Target, an interleukin 17-like protein from Haliotis: MEATKPPSSPRYFAMLLLVSCVAGQHADCGGPGNITELMARLNSLNPGTFVQYDPQGHLDGVTRSVNTTTTIHSYPDCPTSVGDPSAAVNDRALCPWQNREVHYLGQYPPSLVEARCLCQRCVENRGFSCEPVTSATWVLQQTGECRSGARMYRAIQRNITVGCTCVNPVTNGRT

Starting binder, a 70-residue minibinder: MRRRRLRYSLDEALRFLREIFKETFSDRDERERSLRQLEQLFKQIASDTGDPIAIFIPLNGREYEFFLRP

Predicted complex (target, then binder):
């Protein structure tokens, strides 16, 4: 053992321990049997890796939820007036939104930050509608299969809401 | 049944995907953004697990399979 290559960071030390744990766990595949449990372990050792995966940088003020949502047809949290000009964009937009952490079973990353529009109509512009702005994001979904000791994933794009914007209603000017 | 397995380094897989994505995504900026998202995803999962993974990607009515080495 020499001082020039000691693990000096928690991430480096966690990698060594993880390799030992993963190597000792064999179910139907040579890899981890539950990616959500693996990610929970990794995030306890390497904070800010996948539980906080946020490709848009919208973690501030994030509300946590499970991957189950009730369809909402009312907007009880819609403010009556436009937010302070010094507030964050999601609070001062004409279509304000709340950032939420949404958890997905059997997915990598196991959670994503998604916006939820707070208003159906634009604040102070009731003739206009609030609509989500979406972004396609790649994720890996577990298939439950193994091949040659490797766990199989399916890569798909998931549309996530990243904000809300004020637009002309889709029915305006129909003739 | 045994099929031949094409083993790719991460860089090789991404180069192959870039060519496939030219057929899938007409917008260059969207294509490059998708490739960077996939690169980040593959690097992070490979680093965190240290184990080989295999990824199916259905594109253009075909299934592409990448067996990634750690």
């Amino acid at each position: 053992m020499e001082a020039t290559k000691p693990p000096s960071s928690p991430r480096y030390f966690a990698m060594l321990l993880l390799v030992s744990c993963v190597a000792g766990q064999h179910a139907d595949c040579g890899g981890p049997g539950n990616i959500t449990e693996l990610m929970a372990r990794l995030n306890s050792l390497n904070p800010g890796t996948f539980v906080q995966y946020d490709p848009q940088g919208h973690l501030d003020g994030v509300t946590r939820s499970v991957n189950t949502t009730t369809t909402i047809h009312s907007y009880p949290d819609c403010p009556t007036s436009v937010g302070d000009p010094s507030a964050a964009v999601n609070d001062r937009a004409l279509c304000p939104w709340q950032n939420r952490e949404v958890h997905y079973l059997g997915q990598y990353p196991p959670s994503l930050v998604e916006a939820r529009c707070l208003c159906q109509r634009c604040v102070e512009n009731r003739g206009f509608s609030c609509e989500p702005v979406t972004s396609a994001t790649w994720v890996l979904q577990q298939t439950g299969e193994c091949r040659s000791g490797a766990r199989m994933y399916r890569a798909i794009q998931r549309n996530i809401t990243v904000g809300c914007t004020c637009v002309n209603p889709v029915t305006n000017g129909r003739t | 049944m045994r099929r031949r397995r094409l083993r790719y380094s991460l860089d090789e897989a991404l180069r192959f995907l870039r060519e496939i994505f030219k057929e899938t995504f007409s917008d260059r900026d969207e294509r490059e953004r998708s490739l960077r998202q996939l690169e980040q995803l593959f690097k992070q999962i490979a680093s965190d697990t240290g184990d080989p993974i295999a990824i199916f990607i259905p594109l253009n009515g075909r299934e592409y399979e990448f067996f990634l080495r750690p």

The site has two neighbouring parts. The binder's second strand pairs, backbone to backbone, with the target strand running from Arg151 to Ala155. Its second helix lies against a largely hydrophobic target surface that includes Tyr108, Trp138 and Leu140.

All structures and effects on binding here are computed by a model, not measured. Each variant is made from, and compared with, the best design so far, called the parent.

## Variant 1: positions 37 and 53

Glutamine 37 and isoleucine 53 both mutate to methionine. Gln37, on the second helix, lies against target Trp138 and hydrogen-bonds to its backbone; Ile53, on the second strand, touches target Tyr153. Computed binding goes down. Both methionines keep their packing partners, but the binder shifts and the hydrogen bond disappears. That bond may matter, though the two mutations cannot be separated.

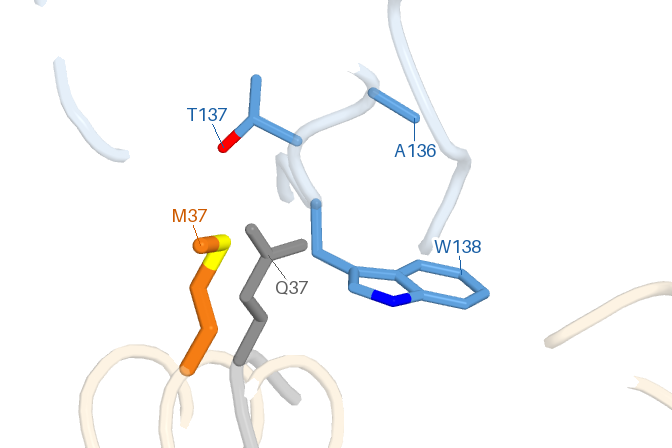
Glutamine 37 (gray) to methionine (orange), with target Ala136, Thr137 and Trp138 in blue. The close-ups each come from a single predicted structure, whose polar contacts are dashed; a bond that most other predictions lack is treated as absent in the text.

## Variant 2: positions 34 and 54

This variant pairs serine 34 to isoleucine with alanine 54 to glutamine. Ser34, on the second helix, hydrogen-bonds to target Trp138; Ala54 pairs its backbone with target Arg151 and Tyr153 and touches Met152. The predicted loss is large. The binder can no longer be placed reliably, so no contacts point to a cause.

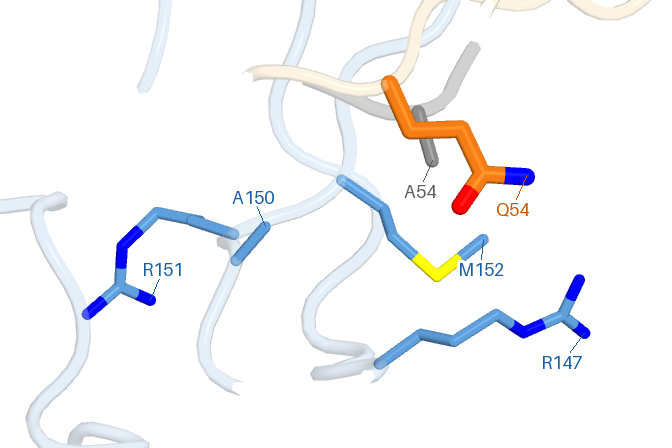
Alanine 54 to glutamine, with target Arg147, Arg151 and Met152.

## Variant 3: position 41

Leucine 41 mutates to valine. From the second helix, Leu41 reaches target Tyr108, Pro109, Trp138, Val139 and Leu140. The modelled interface deteriorates. In a shifted binder, Val41 meets only target Phe50 and Leu140, and is probably too short to fill the space.

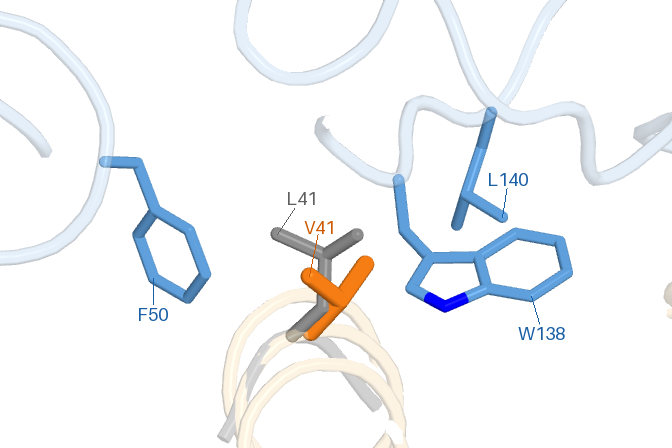
Leucine 41 to valine, with target Phe50, Trp138 and Leu140 and the parent overlaid on the new pose.

## Variant 4: position 56

The mutation is phenylalanine 56 to glutamate, on the second strand. Phe56 rests on target Met152 and Arg154 while its backbone pairs with Tyr153 and Ala155. Computed binding goes up, and this becomes the parent. Glu56 keeps those contacts, and both it and binder Glu63 form salt bridges with target Arg154. Complementing that positive charge likely explains the gain.

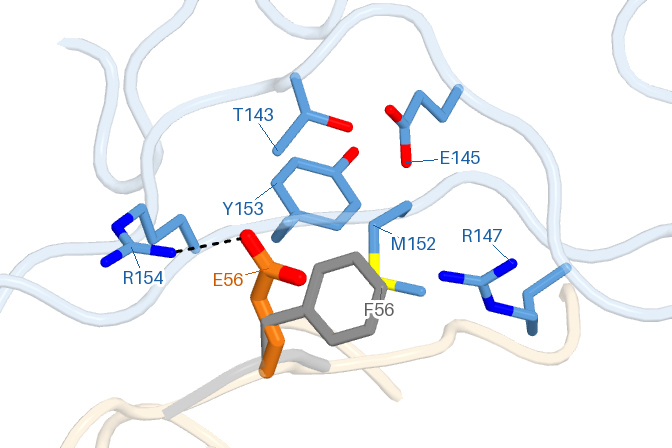
Phenylalanine 56 to glutamate, with target Met152, Tyr153 and Arg154.

## Variant 5: position 54

Alanine 54, which pairs with the target strand and touches its Met152, mutates to aspartate. The variant comes out behind in the prediction. The binder shifts, yet Asp54 retains all of alanine's partners, so the contacts leave the loss unexplained.

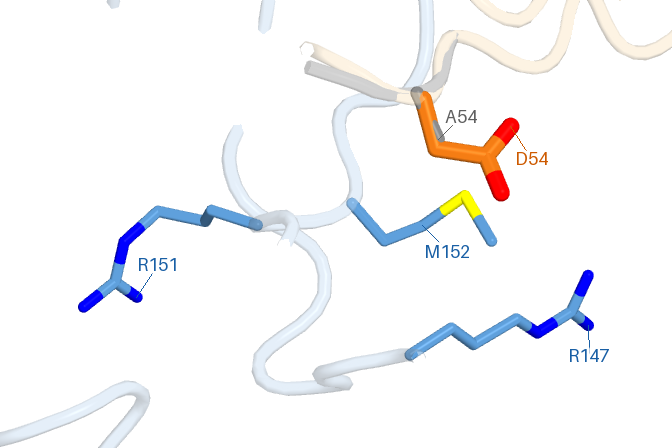
Alanine 54 to aspartate, with target Arg147, Arg151 and Met152 and the parent overlaid on the new pose.

## Variant 6: position 54

Alanine 54, beside target Met152, now mutates to valine. Computed binding is essentially unchanged, and the parent stays. Val54 preserves the strand pairing and also reaches target Arg147. There appears to be room for a small nonpolar side chain, but little reward for filling it.

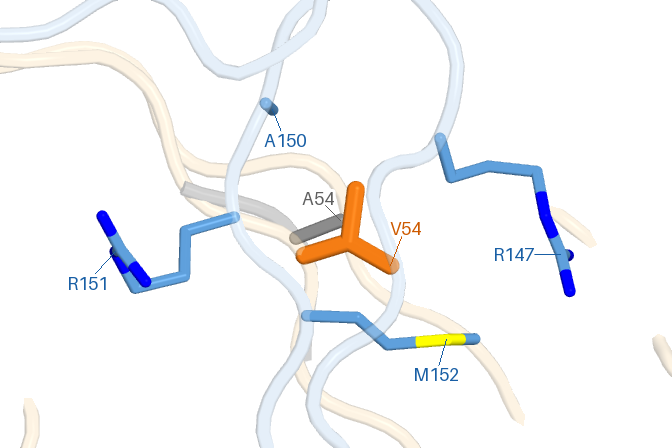
Alanine 54 to valine, with target Arg147, Arg151 and Met152.

## Variant 7: positions 45 and 53

Isoleucine 45 to arginine accompanies isoleucine 53 to tryptophan. Ile45, on the second helix, sits among target Tyr108, Leu140 and Tyr153; Ile53 also touches that last tyrosine. The modelled interface deteriorates sharply. The binder shifts, and target Leu140 now meets Trp53 instead of residue 45. A charge in a hydrophobic patch or the bulk of tryptophan could each be responsible.

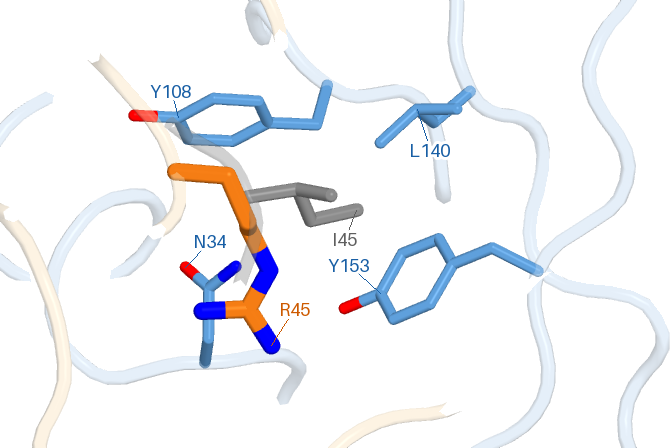
Isoleucine 45 to arginine, with target Tyr108, Leu140 and Tyr153.

## Variant 8: position 67

Phenylalanine 67, a third-strand residue lying against target Ala150, mutates to leucine. The prediction is about level, so Phe67 stays. Leu67 only grazes target Arg147 and Ala150, suggesting that close packing here contributes little.

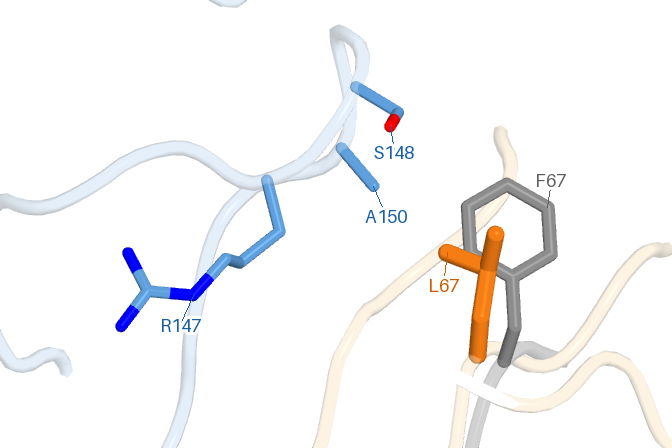
Phenylalanine 67 to leucine, with target Arg147, Ser148 and Ala150.

## Variant 9: position 57

Isoleucine 57 mutates to glutamate. On the second strand, Ile57 contacts target Trp138 and Ala155. Computed binding falls steeply. The binder adopts a different pose, with no consistent partner for Glu57. Adjacent side chains on a strand point to opposite faces, so a charge that suits position 56 probably lands here against hydrophobic surface, where shedding its water is costly.

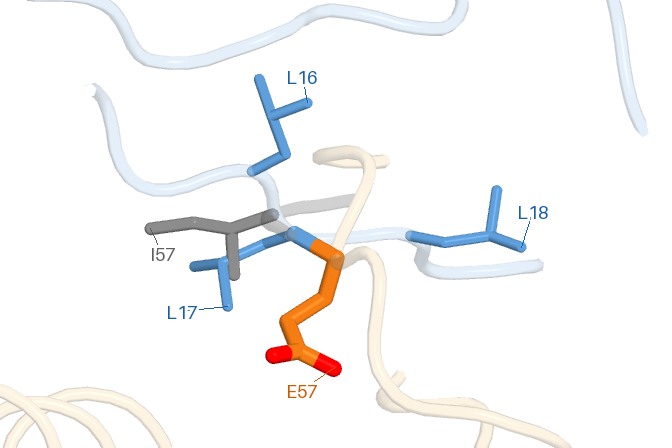
Isoleucine 57 to glutamate, with target Leu16, Leu17 and Leu18 and the parent overlaid on the new pose.

## Variant 10: position 21

Phenylalanine 21, which brushes target Trp138 from the first helix, mutates to methionine. There is no clear predicted gain or loss, and the parent is kept. Met21 makes no lasting target contact, and binder Ile53 and Ile57 lose touch with target Tyr153 and Trp138, respectively. The contacts do not explain why this costs so little.

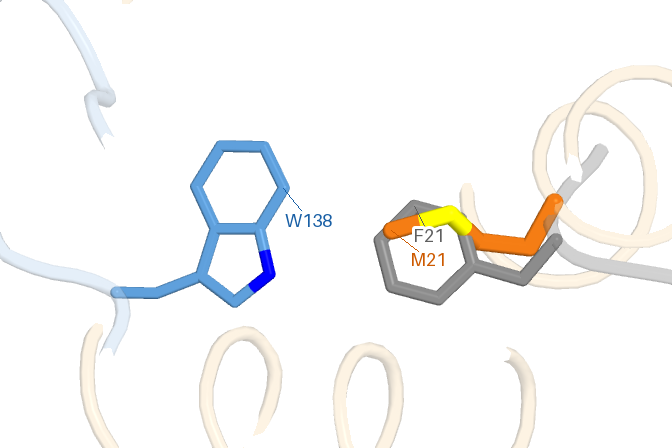
Phenylalanine 21 to methionine, with target Trp138.

## Variant 11: position 53

Isoleucine 53, next to target Tyr153, mutates to valine. Computed binding holds steady, and Ile53 remains. Valine still reaches the tyrosine, so isoleucine's extra carbon seems dispensable.

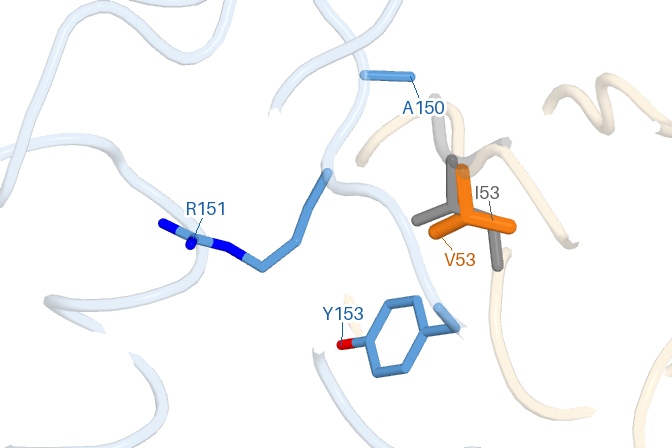
Isoleucine 53 to valine, with target Ala150, Arg151 and Tyr153.

## Variant 12: position 34

Serine 34, which touches and hydrogen-bonds to target Trp138, mutates to threonine. The change is expected to hurt. Thr34 still touches the tryptophan but loses the bond; binder Gln37 also loses its bond to that residue, and Ile57 its packing against it. Threonine's branch near the backbone may disturb the local fit.

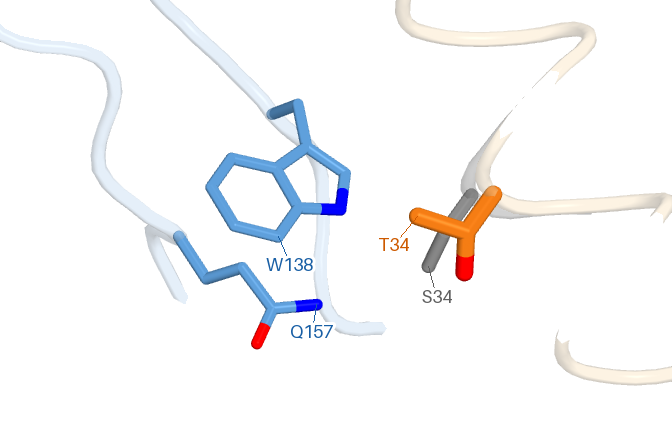
Serine 34 to threonine, with target Trp138 and Gln157.

## Variant 13: positions 53 and 67

Isoleucine 53 to glutamate comes with phenylalanine 67 to tryptophan. The old residues touch target Tyr153 and Ala150, respectively. The modelled interface is about as good as before, and neither mutation is kept. Both contacts persist, and Trp67 adds target Arg147. These positions again look tolerant, though opposing effects could cancel.

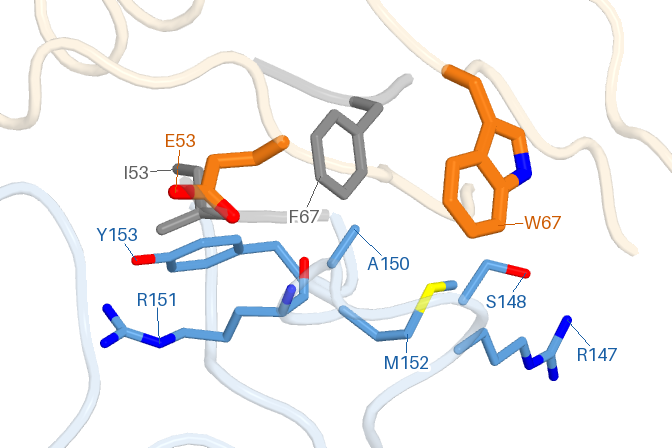
Isoleucine 53 to glutamate and phenylalanine 67 to tryptophan, with target Arg147, Ala150 and Tyr153.

## Variant 14: position 41

Leucine 41, nestled among target Tyr108, Trp138, Val139 and Leu140, mutates to phenylalanine. A large predicted loss follows. The binder shifts, leaving Phe41 against only target Pro109 and Trp138. Since smaller valine also falls behind, shape probably matters here as well as hydrophobicity.

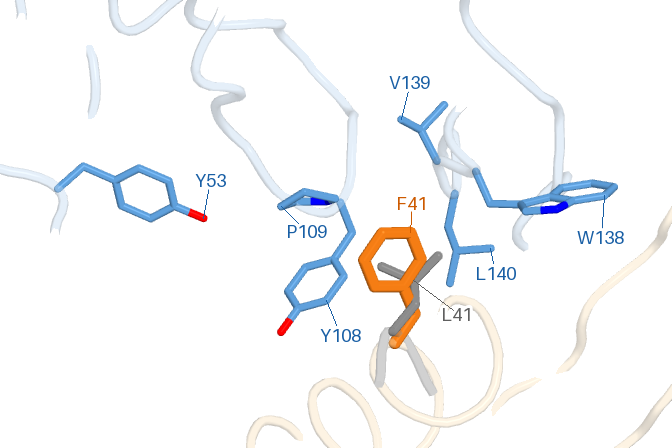
Leucine 41 to phenylalanine, with target Tyr108, Pro109, Trp138 and Leu140.

## Variant 15: position 48

Aspartate 48 mutates to valine. On the second helix, Asp48 touches target Met39 and hydrogen-bonds to Tyr108. The variant comes out ahead in the prediction and becomes the parent. Val48 lies against Leu38, Arg41 and Leu42 of a target helix, while binder Phe25 picks up target Trp138 and Gln157. Nonpolar packing against the leucines plausibly outweighs the lost hydrogen bond.

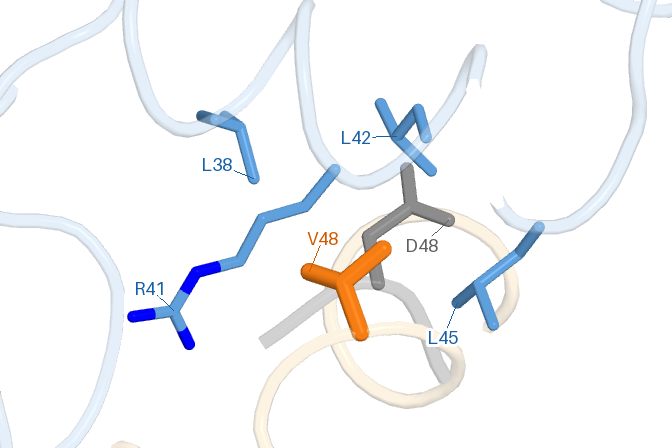
Aspartate 48 to valine, with target Leu38, Arg41 and Leu42 and the previous parent overlaid on the new pose.

## Variant 16: position 49

Threonine 49, a second-helix residue in slight contact with target Pro32, mutates to glutamate. Computed binding goes down. Glu49 makes a backbone hydrogen bond with target Asn34, but the binder shifts, its Phe25 leaves target Trp138 and Gln157, and its Leu41 leaves Pro109. The new contacts may not repay that lost packing.

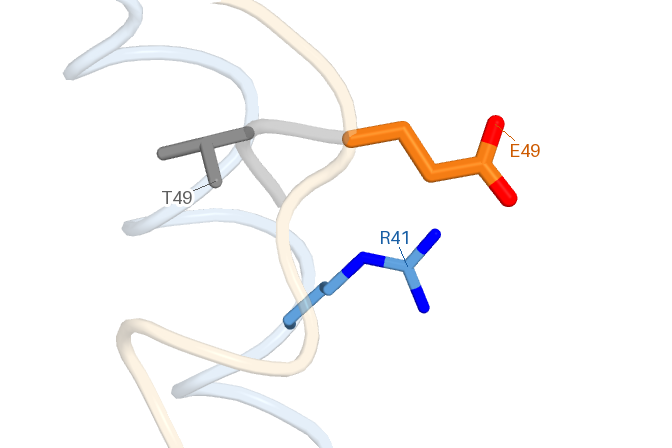
Threonine 49 to glutamate, with target Arg41 and the parent overlaid on the new pose.

## Variant 17: positions 34 and 37

Serine 34 to tyrosine is combined with glutamine 37 to glutamate. Both old residues touch and hydrogen-bond to target Trp138. The modelled interface improves, and both mutations are carried forward. Tyr34 spreads across target Ala136, Trp138 and Gln157, hydrogen-bonding to the glutamine. Glu37 keeps the bond to the Trp138 backbone and adds one to target Thr137. Broader packing and new polar contacts may both help; neither mutation is tested alone.

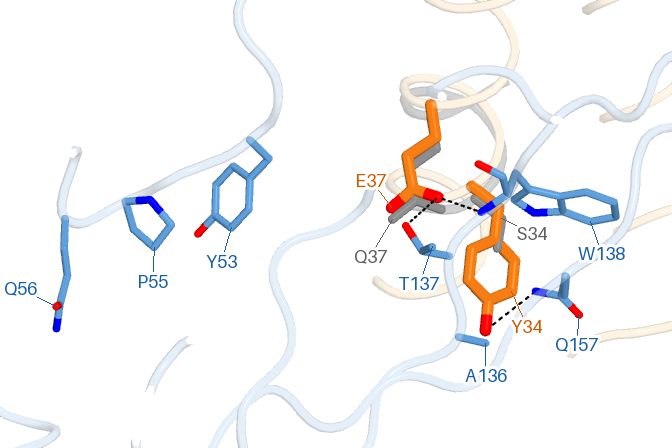
Serine 34 to tyrosine and glutamine 37 to glutamate, with target Ala136, Thr137, Trp138 and Gln157.

## Variant 18: position 49

Threonine 49 to glutamate is tried on the new parent, where Thr49 skims target Gly30 and Gly31. The result is a predicted loss. Glu49 gains a salt bridge with target Arg151 and hydrogen bonds with Arg41 and Tyr153, but binder Phe25 and Glu37 lose their packing against target Gln157 and Trp138, respectively. As before, the cost may lie elsewhere in the interface.

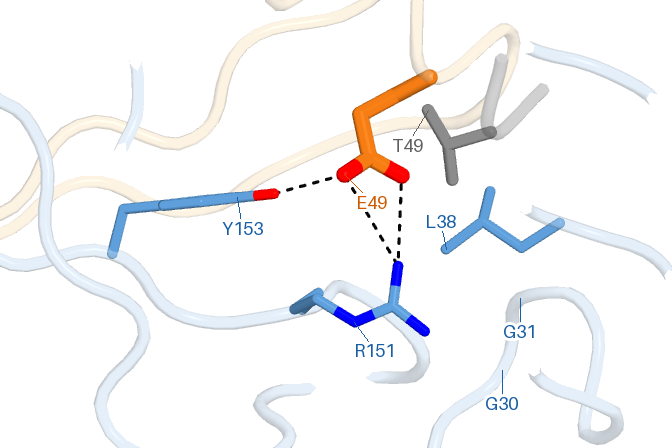
Threonine 49 to glutamate, with target Gly30, Gly31, Arg151 and Tyr153.

## What the predictions favor

The best design is variant 17: MRRRRLRYSLDEALRFLREIFKETFSDRDERERYLRELEQLFKQIASVTGDPIAIEIPLNGREYEFFLRP

It carries serine 34 to tyrosine, glutamine 37 to glutamate, aspartate 48 to valine and phenylalanine 56 to glutamate. It comes out far ahead of the start in the prediction, with a confidently modelled interface.

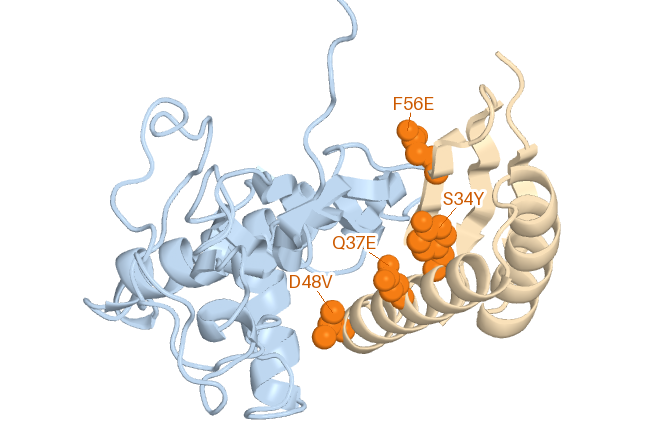
The final complex, with the target pale blue, the binder pale orange and side chains that differ from the start as orange spheres.

The predictions favor a binder that pairs with the target strand through the backbones of positions 54 and 56 and covers the surface around target Trp138 and Leu140. That means leucine at binder position 41, a hydrophobic residue such as isoleucine at 57 and probably 45, and valine at 48 against the target helix. Position 54 suits alanine or valine, and 56 suits glutamate facing target Arg154. Tyrosine at 34 and glutamate at 37 are favored together, combining packing with hydrogen bonds. Positions 21, 53 and 67 appear more forgiving.

The changes to avoid, according to the predictions, are valine or phenylalanine at 41, threonine at 34, and an acidic side chain at 49, 54 or especially 57. A new salt bridge appears to help only when the surrounding packing survives.